# An antibody Fv against a Cohnella JAMM protein

The starting design is an antibody Fv that sits across a helix and neighbouring strand and loop residues of its target, the Cohnella proteasome lid subunit RPN8/RPN11, which contains a Jab1/MPN metalloenzyme (JAMM) motif. All structures and binding effects described here are computed, not measured.

Target sequence: MRHSPEVQMTEQLLRALIEGCREAIPLEACGVLLGASDDAVLAVHDAVFIPNAAAAPEASFAFEPSAWIAAAFAAQKSRRLVVGFFHSHPASPPLPSDRDLRGWDGFGCHLIIGFRPSEAVRAYKANDDGTWEGLRLSLL

Starting design: VH: EVKLLESGGGLVQPGGSLKLSCAASGFYFGNSFMNWVRQAPGKGLEWIGEIYHDNAVINYTPSLKDKFIISRDNAKNTLYLQMIKVRSEDTALYYCVRFRLIGTLSFSWGQGTLVTVSA VL: QAVVTQESALTTSPGETVTLTCRSSTGAITDDHIVNWVQEKPDHLFTGLIGGNDNRLPGVPARFSGSLIGDKAALTITGAQTEDEAIYFCALLTIHYRVFGGGTKLTVL

Modelled complex:
């Protein structure tokens, strides 16, 4: 009855996402989430990595514009919807920073993959006041 | 709600320069794909160029590349258009336009600011 | 560079269905493109209607719909109203370029 959706994805996709982010260490990985959503459920079906073009990629992320544009066109062509974003914290837990919020469009959900003290994934949405709200993440 | 407000238009002599501003609100400006578009009197719309998240990635309509400089100040939520050595054909309404690569994949338009190039 | 062509003018009546089209000189408009439809009203007021080929923007009446028909993009107004009298532009976007059509003046009599 709340309008904050539950985020759902397969365990196989989550493992692939974590491994892709691990391969970028010590850099932050980032990209977009494809799937479907309604008022109750945001289903993540795929993740597309986009090169991190931030000036300090160990501690921040920004999408490389040509790759972002190409990913958006590819999603439209395959009739898949962007439902959110993700990025990683190579050396910290999956807790958002003020810098993370400034990098996010505010659309859909945002997954943060953290690797310290151990690997963990958290889902969030942006609130209008510049804070993050945690979302329930369920594995299928 | 997205709001875009252009300013800085006015009368300028041929060969002069002018800098237009666009104040933005209602969205996360710093990662938005921003554009300038113009409409000359009695003419259609002409895309001038685009700028992504900072001043490092900017694309122009090729024939306009040396006439305009697009920039942005993310701390002020402001987009700029510097016009260089203007000519009479640069007389137009100049629009600040946001294009969003997600959601509705759509443009949001400002109200325009008029530049008149006249001797 | 692509040239995007629209009907220069169309006339319809209140309650009728009218379809405006958008064609590219480089070939068929497909899902390799992002198509937008924009309404211009006096004095030079631009309002987005359709994004991403068929996504109606918030606040846009349900009588407006976007689609791809054959080799063209189309804006359909089902049950036109007198306030729909305006100029309608399509915008064609690819990875490589952004181009506007010349605009269609719609008269509702």
């Amino acid at each position: 009855m709340r309008h904050s959706p539950e985020v759902q994805m397969t365990e196989q996709l989550l493992r692939a996402l974590i491994e892709g982010c691990r391969e970028a260490i010590p850099l932050e990985a980032c990209g977009v989430l494809l799937g479907a959503s309604d008022d109750a459920v945001l289903a993540v079906h795929d993740a597309v990595f986009i090169p991190n073009a931030a000036a300090a990629p160990e501690a921040s992320f920004a999408f490389e514009p040509s790759a972002w544009i190409a990913a958006a066109f590819a999603a439209q062509k395959s009739r898949r919807l962007v439902v959110g974003f993700f990025h990683s914290h190579p050396a910290s837990p999956p807790l958002p920073s003020d810098r993370d919020l400034r990098g996010w469009d505010g659309f859909g959900c945002h997954l943060i993959i953290g690797f310290r003290p151990s690997e963990a994934v958290r889902a969030y949405k942006a609130n209008d006041d510049g804070t993050w709200e945690g979302l329930r993440l369920s594995l299928l | 709600e997205v709001k875009l407000l252009e300013s800085g238009g006015g009368l300028v002599q041929p060969g002069g320069s002018l800098k237009l501003s666009c104040a933005a609100s209602g969205f996360y400006f710093g990662n938005s794909f921003m554009n300038w578009v113009r409409q000359a009197p009695g003419k259609g719309l002409e895309w001038i160029g685009e700028i992504y998240h900072d001043n490092a990635v900017i694309n122009y309509t090729p024939s306009l590349k040396d006439k305009f400089i697009i920039s942005r100040d993310n701390a002020k939520n402001t987009l700029y258009l510097q016009m260089i050595k203007v000519r009479s054909e640069d007389t137009a309404l100049y629009y600040c336009v946001r294009f969003r690569l997600i959601g509705t994949l759509s443009f949001s338009w400002g109200q325009g600011t008029l530049v008149t190039v006249s001797a | 560079q692509a040239v995007v062509t629209q009907e220069s003018a169309l006339t319809t009546s209140p309650g009728e269905t009218v379809t405006l089209t958008c064609r590219s000189s480089t070939g068929a408009i497909t899902d390799d493109h992002i198509v937008n439809w924009v309404q211009e009203k006096p004095d030079h007021l631009f309002t987005g209607l359709i994004g991403g080929n068929d996504n109606r923007l918030p606040g846009v009446p349900a009588r407006f719909s976007g689609s791809l028909i054959g080799d063209k993009a189309a804006l359909t107004i089902t049950g036109a109203q007198t306030e729909d009298e305006a100029i309608y532009f399509c915008a064609l976007l690819t990875i490589h370029y952004r181009v506007f059509g010349g605009g269609t003046k719609l008269t509702v009599l």

Heavy and light chain residues carry the prefixes H: and L:, and target residues have none. Numbering runs sequentially along each chain, not by an antibody scheme.

In CDR-H3, H:L101 lies against W68, I69 and A72 of the helix, while H:I102 reaches W68, V82, F85 and F107. The light chain covers F73 with L:I34 and L:I95. Salt bridges flank this nonpolar centre, at D105 on the heavy side and at K77 and R79 on the light side. Each design is built on and compared with the parent sequence, meaning the best so far.

## The heavy chain around P65, W68 and I69

Q: H:N55, in CDR-H2, has no lasting contact with the target. What does H:N55G do?

A: It is predicted to weaken binding. Glycine makes no steady contact either. H:Y52 and H:I102 stop packing against W68, while H:N31 and H:H53 begin to. A more flexible loop may be responsible, though the contacts do not settle this.

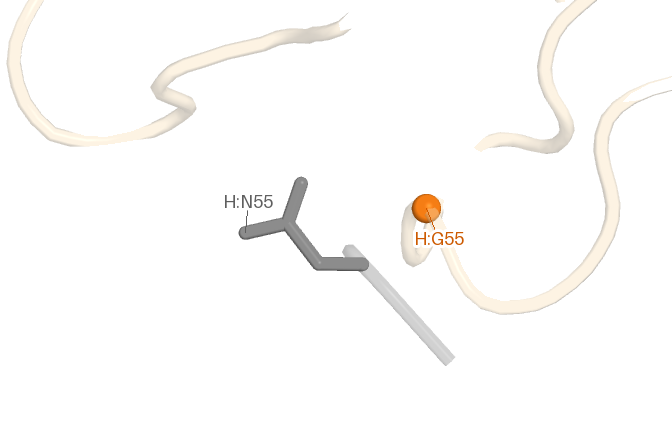
H:N55G, with no target residue near enough to draw; close-ups show old side chains in gray, new ones in orange and target residues in blue. These views use one predicted model apiece and draw its polar contacts as dashes; the text follows the consensus of the predictions, so the two can differ.

Q: H:F33 rests on I69, H:G103 grazes F107, and the L:H33 backbone hydrogen-bonds to Q76. How does H:F33W + H:G103L + L:H33F fare?

A: The modelled interaction gets weaker. The I69 and Q76 contacts persist and leucine packs against F107, but H:I102 loses W68. Added bulk may displace CDR-H3, although no single substitution can be blamed.

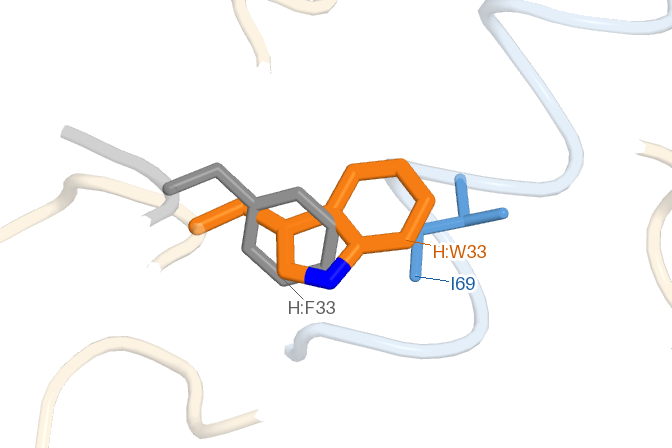
H:F33W beside target I69.

Q: Alongside H:F33 on I69, H:Y52 covers P65 and W68 and hydrogen-bonds to the latter. L:D32 forms a salt bridge with K77. What follows from H:F33H + H:Y52Q + L:D32G?

A: This design scores far below the parent sequence. The pose shifts, histidine keeps I69, glutamine retains only P65, and the K77 salt bridge disappears. Losing aromatic surface and a charge pair together probably explains the drop.

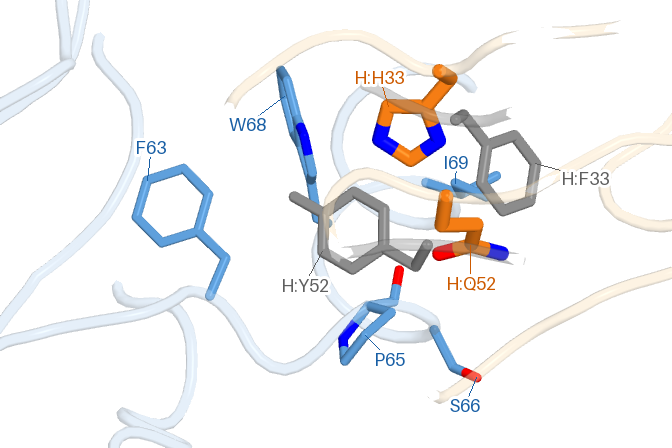
H:Y52Q and H:F33H with target P65, W68 and I69.

Q: What if H:Y52H alone replaces the tyrosine that touches P65 and W68?

A: The design is less likely to bind, by the model. Histidine touches both residues but lacks the hydrogen bond, and H:L101 loses I69. The shorter ring seems a poorer fit, despite a new salt bridge from H:R98 to D105.

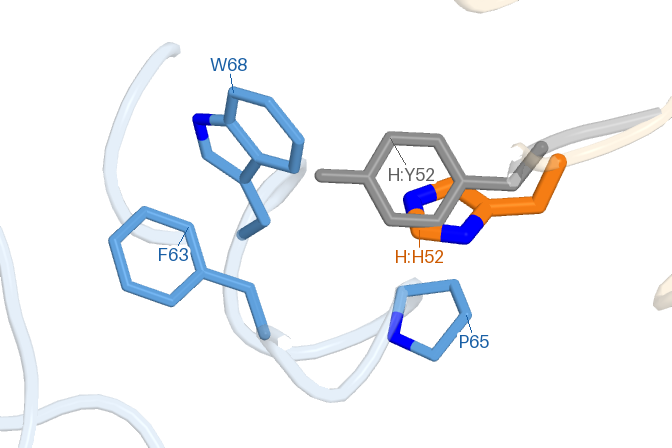
H:Y52H with target F63, P65 and W68.

## The nonpolar centre and the light chain's edge

Q: H:I102 sits among W68, V82, F85 and F107, while L:D31 and L:D32 pair with R79 and K77 respectively. What is expected of H:I102L + L:D31Y + L:D32Y?

A: Predicted binding is much weaker. The Fv cannot be placed reliably, so its contacts are unknown. Leucine's different branching may fit poorly, or the tyrosines may be unsuited to the basic edge.

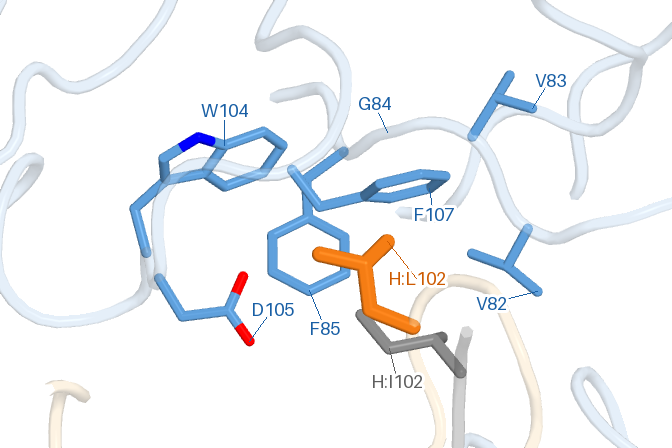
H:I102L with target V82, F85, W104 and F107.

Q: L:D31 leans on K77 and forms a salt bridge with R79. How does the charge reversal L:D31R compare?

A: It scores about level with the parent sequence and is not kept. Arginine packs along K77 and R79 and hydrogen-bonds to the Q76 backbone. These contacts may offset the like charge near R79, and the original salt bridge appears dispensable.

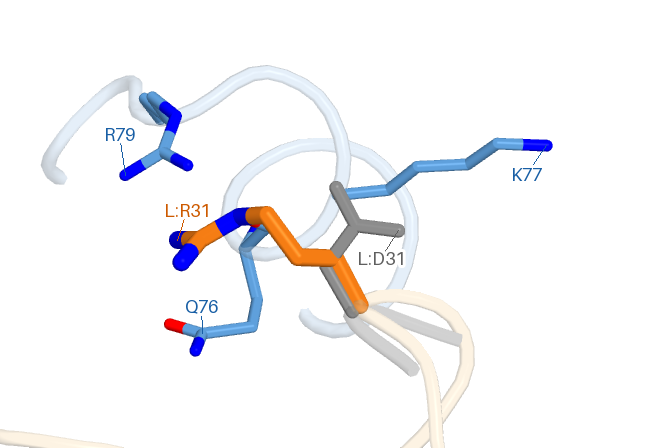
L:D31R with target Q76, K77 and R79.

Q: L:I34 and L:I95 cover F73, L:I95 also meets A70, and L:L93 brushes F73. What happens with L:I34P + L:L93E + L:I95R?

A: The set is predicted to weaken binding. In a shifted pose, proline has no steady partner, glutamate lies against I69, and the arginine's backbone hydrogen-bonds to S66. None covers F73, and H:R100 loses its salt bridge to D105. Removing nonpolar cover from the aromatic ring is a plausible cost.

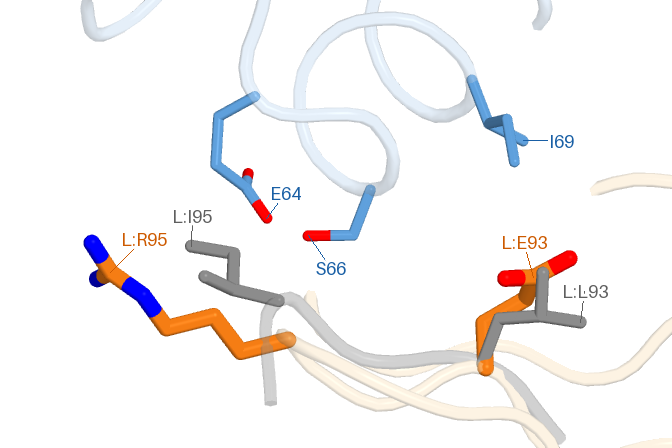
L:I95R and L:L93E near target E64, S66 and I69, with the old binder laid onto the new pose.

## CDR-H3 and its neighbouring loops

Q: H:T104, in CDR-H3, has no steady partner on the target. What does H:T104P do?

A: The modelled interaction gets stronger, and this design becomes the parent sequence. Proline packs against L81 and the pose shifts: H:F33 gains P65, H:Y52 trades packing on W68 for I69, and H:I102 leaves W68. Proline probably helps by adding nonpolar contact and restricting the loop's backbone.

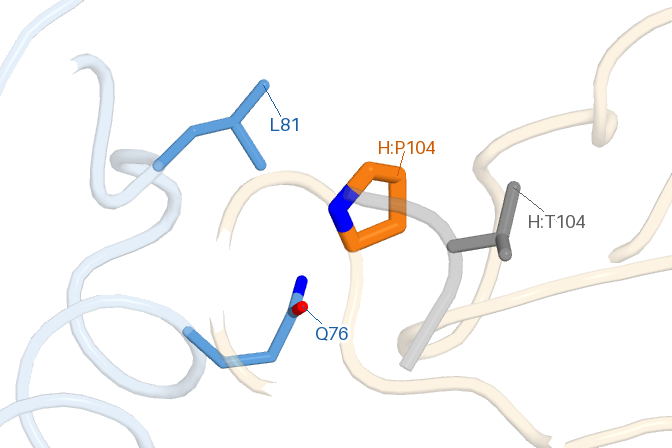
H:T104P with target Q76 and L81.

Q: In this pose H:Y28 touches R102 and G103, hydrogen-bonding to R102. H:F99 lies on I69 and F73, and L:I34 on F73 and Q76. How does H:Y28S + H:F99L + L:I34V fare?

A: It scores above the parent sequence, and all three substitutions carry forward. Serine and H:N31 both hydrogen-bond to the backbone of target G103. Valine keeps F73 and Q76, while leucine only skims I69. Smaller side chains may let the loops settle closer, but their separate effects are unknown.

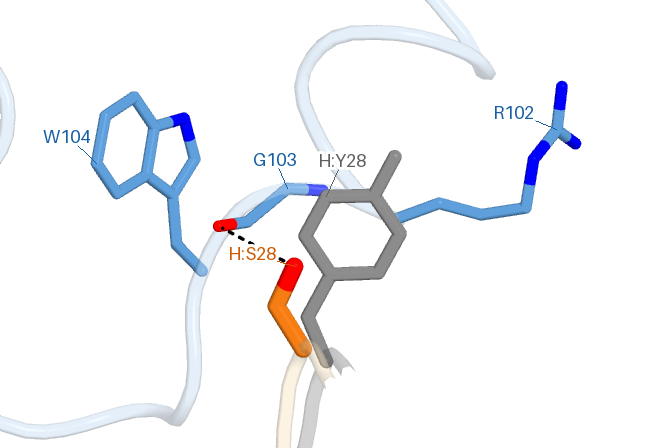
H:Y28S with target R102, G103 and W104.

## The helix face around F73

Q: L:N53 grazes Q76, L:L93 now rests on F73, and L:I95 spans I69 and F73. What comes of L:N53S + L:L93G + L:I95M?

A: The design is much less likely to bind, by the model. Serine and glycine make no lasting contact, and methionine touches I69 and A70 but misses F73. Uncovering F73 is again a likely cause.

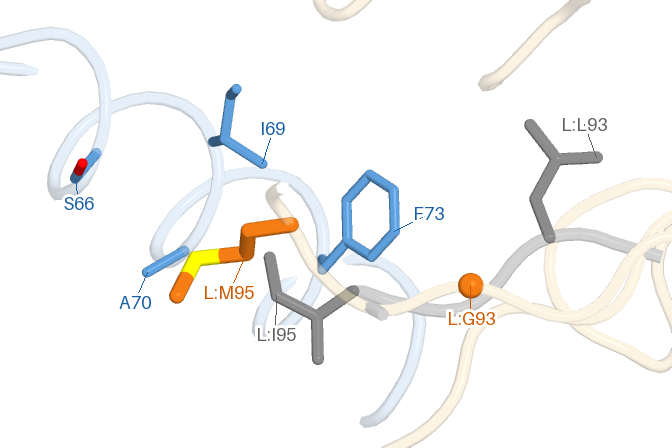
L:I95M and L:L93G with target I69, A70 and F73.

Q: H:D54 touches P65, H:L105 covers A72 and F73, and L:D31 pairs with R79. What is the effect of H:D54V + H:L105Y + L:D31A?

A: It is predicted to weaken binding greatly. Tyrosine hydrogen-bonds to the backbone of A72 and F73, but neither it nor L:L93 packs against F73. Valine leaves P65, and the L:D31 and H:R100 salt bridges go. The new hydrogen bonds apparently cannot repay these combined losses.

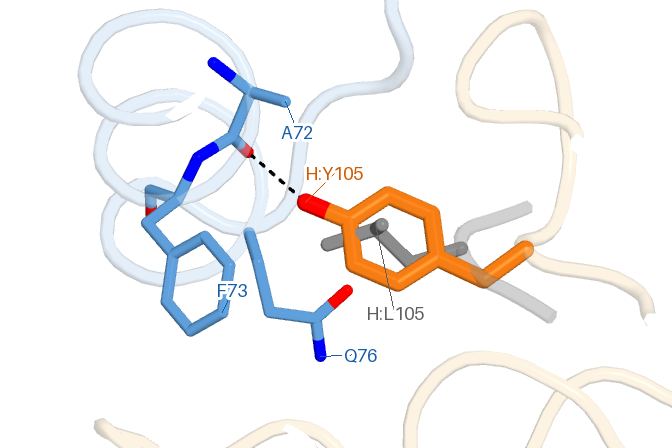
H:L105Y with target A72, F73 and Q76.

## CDR-H3 between helix and strand

Q: H:I102 contacts V82, F85 and F107, H:P104 now just brushes L81, and L:V34 meets F73 and Q76. How does H:I102F + H:P104D + L:V34Y compare?

A: It scores far below the parent sequence. No dependable pose emerges, so contacts offer no explanation. The larger rings may crowd the interface, and aspartate would put a charge near nonpolar L81.

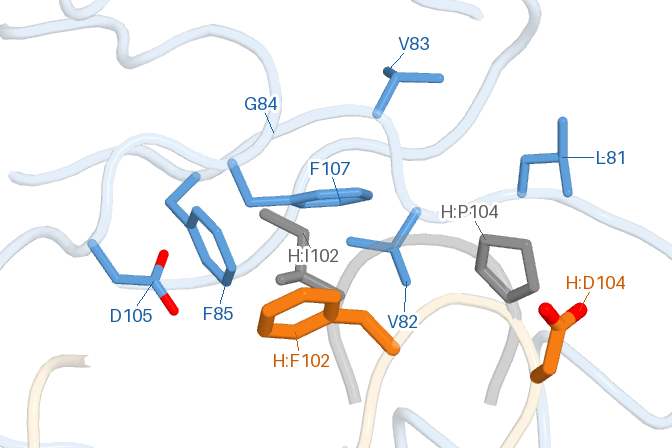
H:I102F and H:P104D with target L81, V82, F85 and F107.

Q: H:L101 lies against W68, I69 and A72. What does H:L101Y do on its own?

A: The modelled interaction gets much weaker. Tyrosine touches the same residues, but H:H53 loses a hydrogen bond to the F63 backbone, H:D54 leaves P65, and L:D32 stops packing against K77. A larger central side chain may prop the edges of the interface apart.

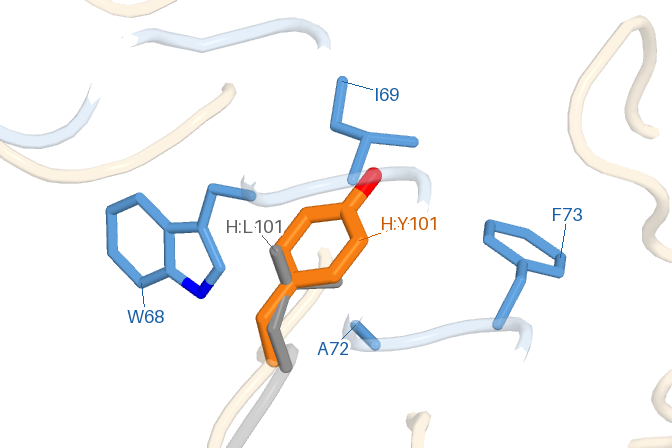
H:L101Y with target W68, I69, A72 and F73.

Q: H:G103 shares a backbone-to-backbone hydrogen bond with V82, H:L105 covers A72 and F73, and L:D31 pairs with R79. What follows from H:G103Y + H:L105N + L:D31E?

A: Binding becomes far less likely, by the model, and the pose is too uncertain to read. Glycine may be what allows the close approach to V82, and asparagine offers the helix little nonpolar surface.

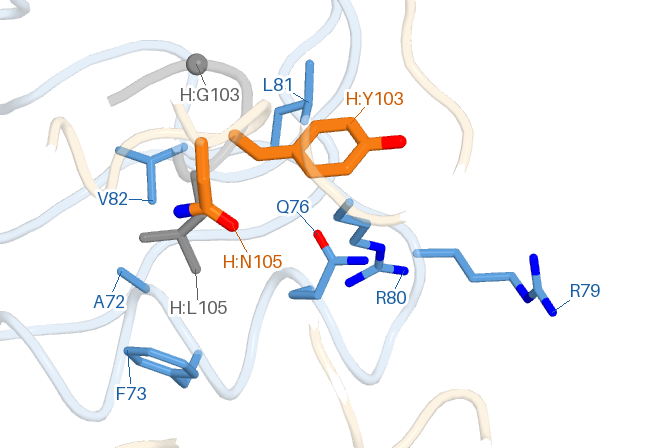
H:G103Y and H:L105N, laid onto the earlier design's pose, near target A72, F73, L81 and V82.

Q: H:P104 and L:G52 lightly touch L81 and Q76 respectively, and L:D31 pairs with R79. What is expected of H:P104G + L:D31T + L:G52A?

A: Predicted binding weakens sharply. Glycine loses L81, threonine only skims the basic edge, and alanine still grazes Q76. Since proline helps on its own and L:D31 tolerates arginine, a loosened CDR-H3 is a reasonable suspect, though this design does not isolate it.

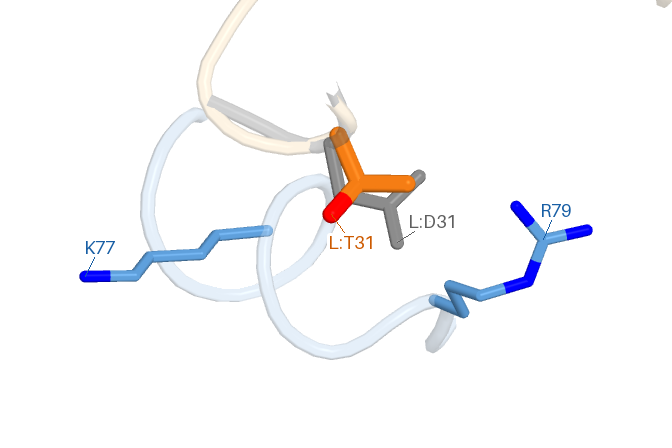
L:D31T with target K77 and R79.

Q: H:H53 touches P65 and hydrogen-bonds to the F63 backbone. H:I102 meets V82, F85 and F107, and H:L105 meets A72 and F73. How does H:H53P + H:I102V + H:L105I fare?

A: The combination is predicted to strengthen binding and becomes the parent sequence. Proline keeps P65 without the hydrogen bond. Valine adds W68 to the old contacts at its position, and isoleucine adds Q76. Compact, beta-branched side chains may fit more closely here, but the gain belongs to the set.

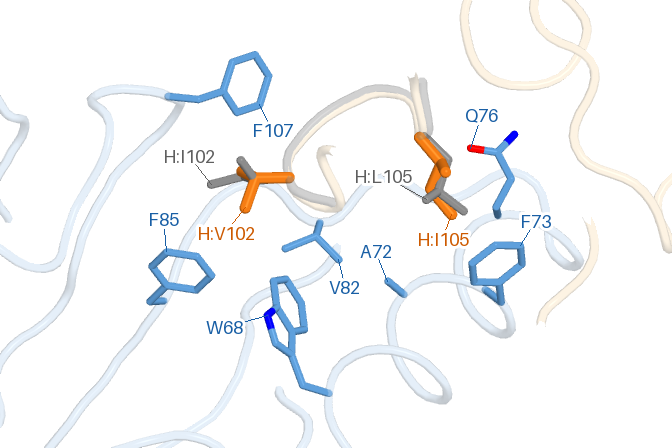
H:I102V and H:L105I with target W68, F73, Q76, V82, F85 and F107.

Q: H:D54 touches P65, H:R98 pairs with D105, and H:I105 covers A72, F73 and Q76. What happens with H:D54R + H:R98K + H:I105M?

A: The modelled interaction is essentially unchanged, and the parent sequence stays. Arginine reaches A62 and hydrogen-bonds to the F63 backbone, lysine preserves the salt bridge, and methionine keeps A72 and F73 but loses Q76. Gains and losses seem to cancel.

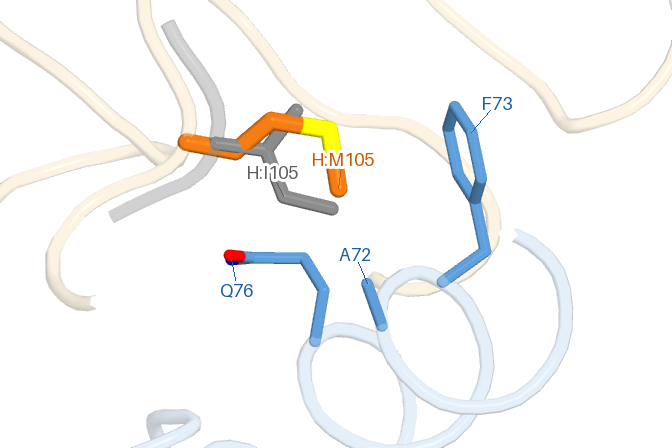
H:I105M with target A72, F73 and Q76.

## The whole interface

The best design carries H:Y28S + H:H53P + H:F99L + H:I102V + H:T104P + H:L105I + L:I34V. It scores far above the starting design, and its interface is predicted with confidence.

Final design: VH: EVKLLESGGGLVQPGGSLKLSCAASGFSFGNSFMNWVRQAPGKGLEWIGEIYPDNAVINYTPSLKDKFIISRDNAKNTLYLQMIKVRSEDTALYYCVRLRLVGPISFSWGQGTLVTVSA VL: QAVVTQESALTTSPGETVTLTCRSSTGAITDDHVVNWVQEKPDHLFTGLIGGNDNRLPGVPARFSGSLIGDKAALTITGAQTEDEAIYFCALLTIHYRVFGGGTKLTVL

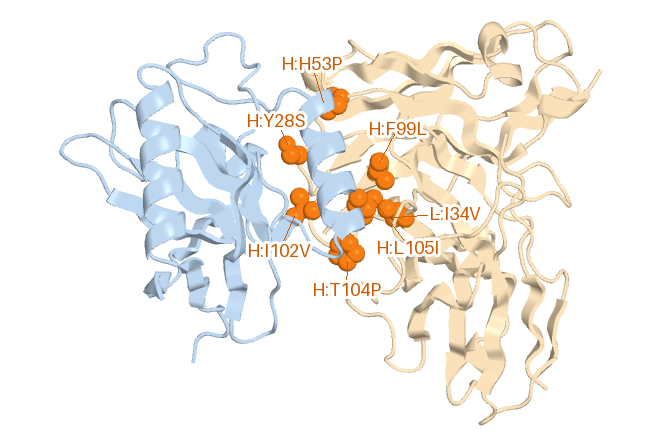
The final complex, with the target pale blue, the binder pale orange and side chains that differ from the start as orange spheres.

The predictions favor a compact, nonpolar CDR-H3 between the target's helix and strand residues. That means leucine at H:101 against W68, I69 and A72, and valine at H:102 against W68, V82, F85 and F107. Glycine at H:103 bonds to the V82 backbone, proline at H:104 meets L81, and isoleucine or a similar nonpolar residue at H:105 covers A72 and F73. Single substitutions support the choices at H:101 and H:104, while the others rest on combined changes.

Around this centre, the model favors aromatic H:F33 and H:Y52 near P65, and aliphatic residues at L:34, L:93 and L:95 along the helix face bearing F73. At the edges, it favors keeping a positive side chain at H:98 for D105 and an acid at L:32 for K77, although L:31 accepts arginine in place of aspartate.

The predictions argue against tyrosine at H:101, histidine at H:52 and glycine at H:55. Less directly, they also disfavor adding bulky rings elsewhere in the CDR-H3 tip, replacing its proline, or stripping the nonpolar cover from F73.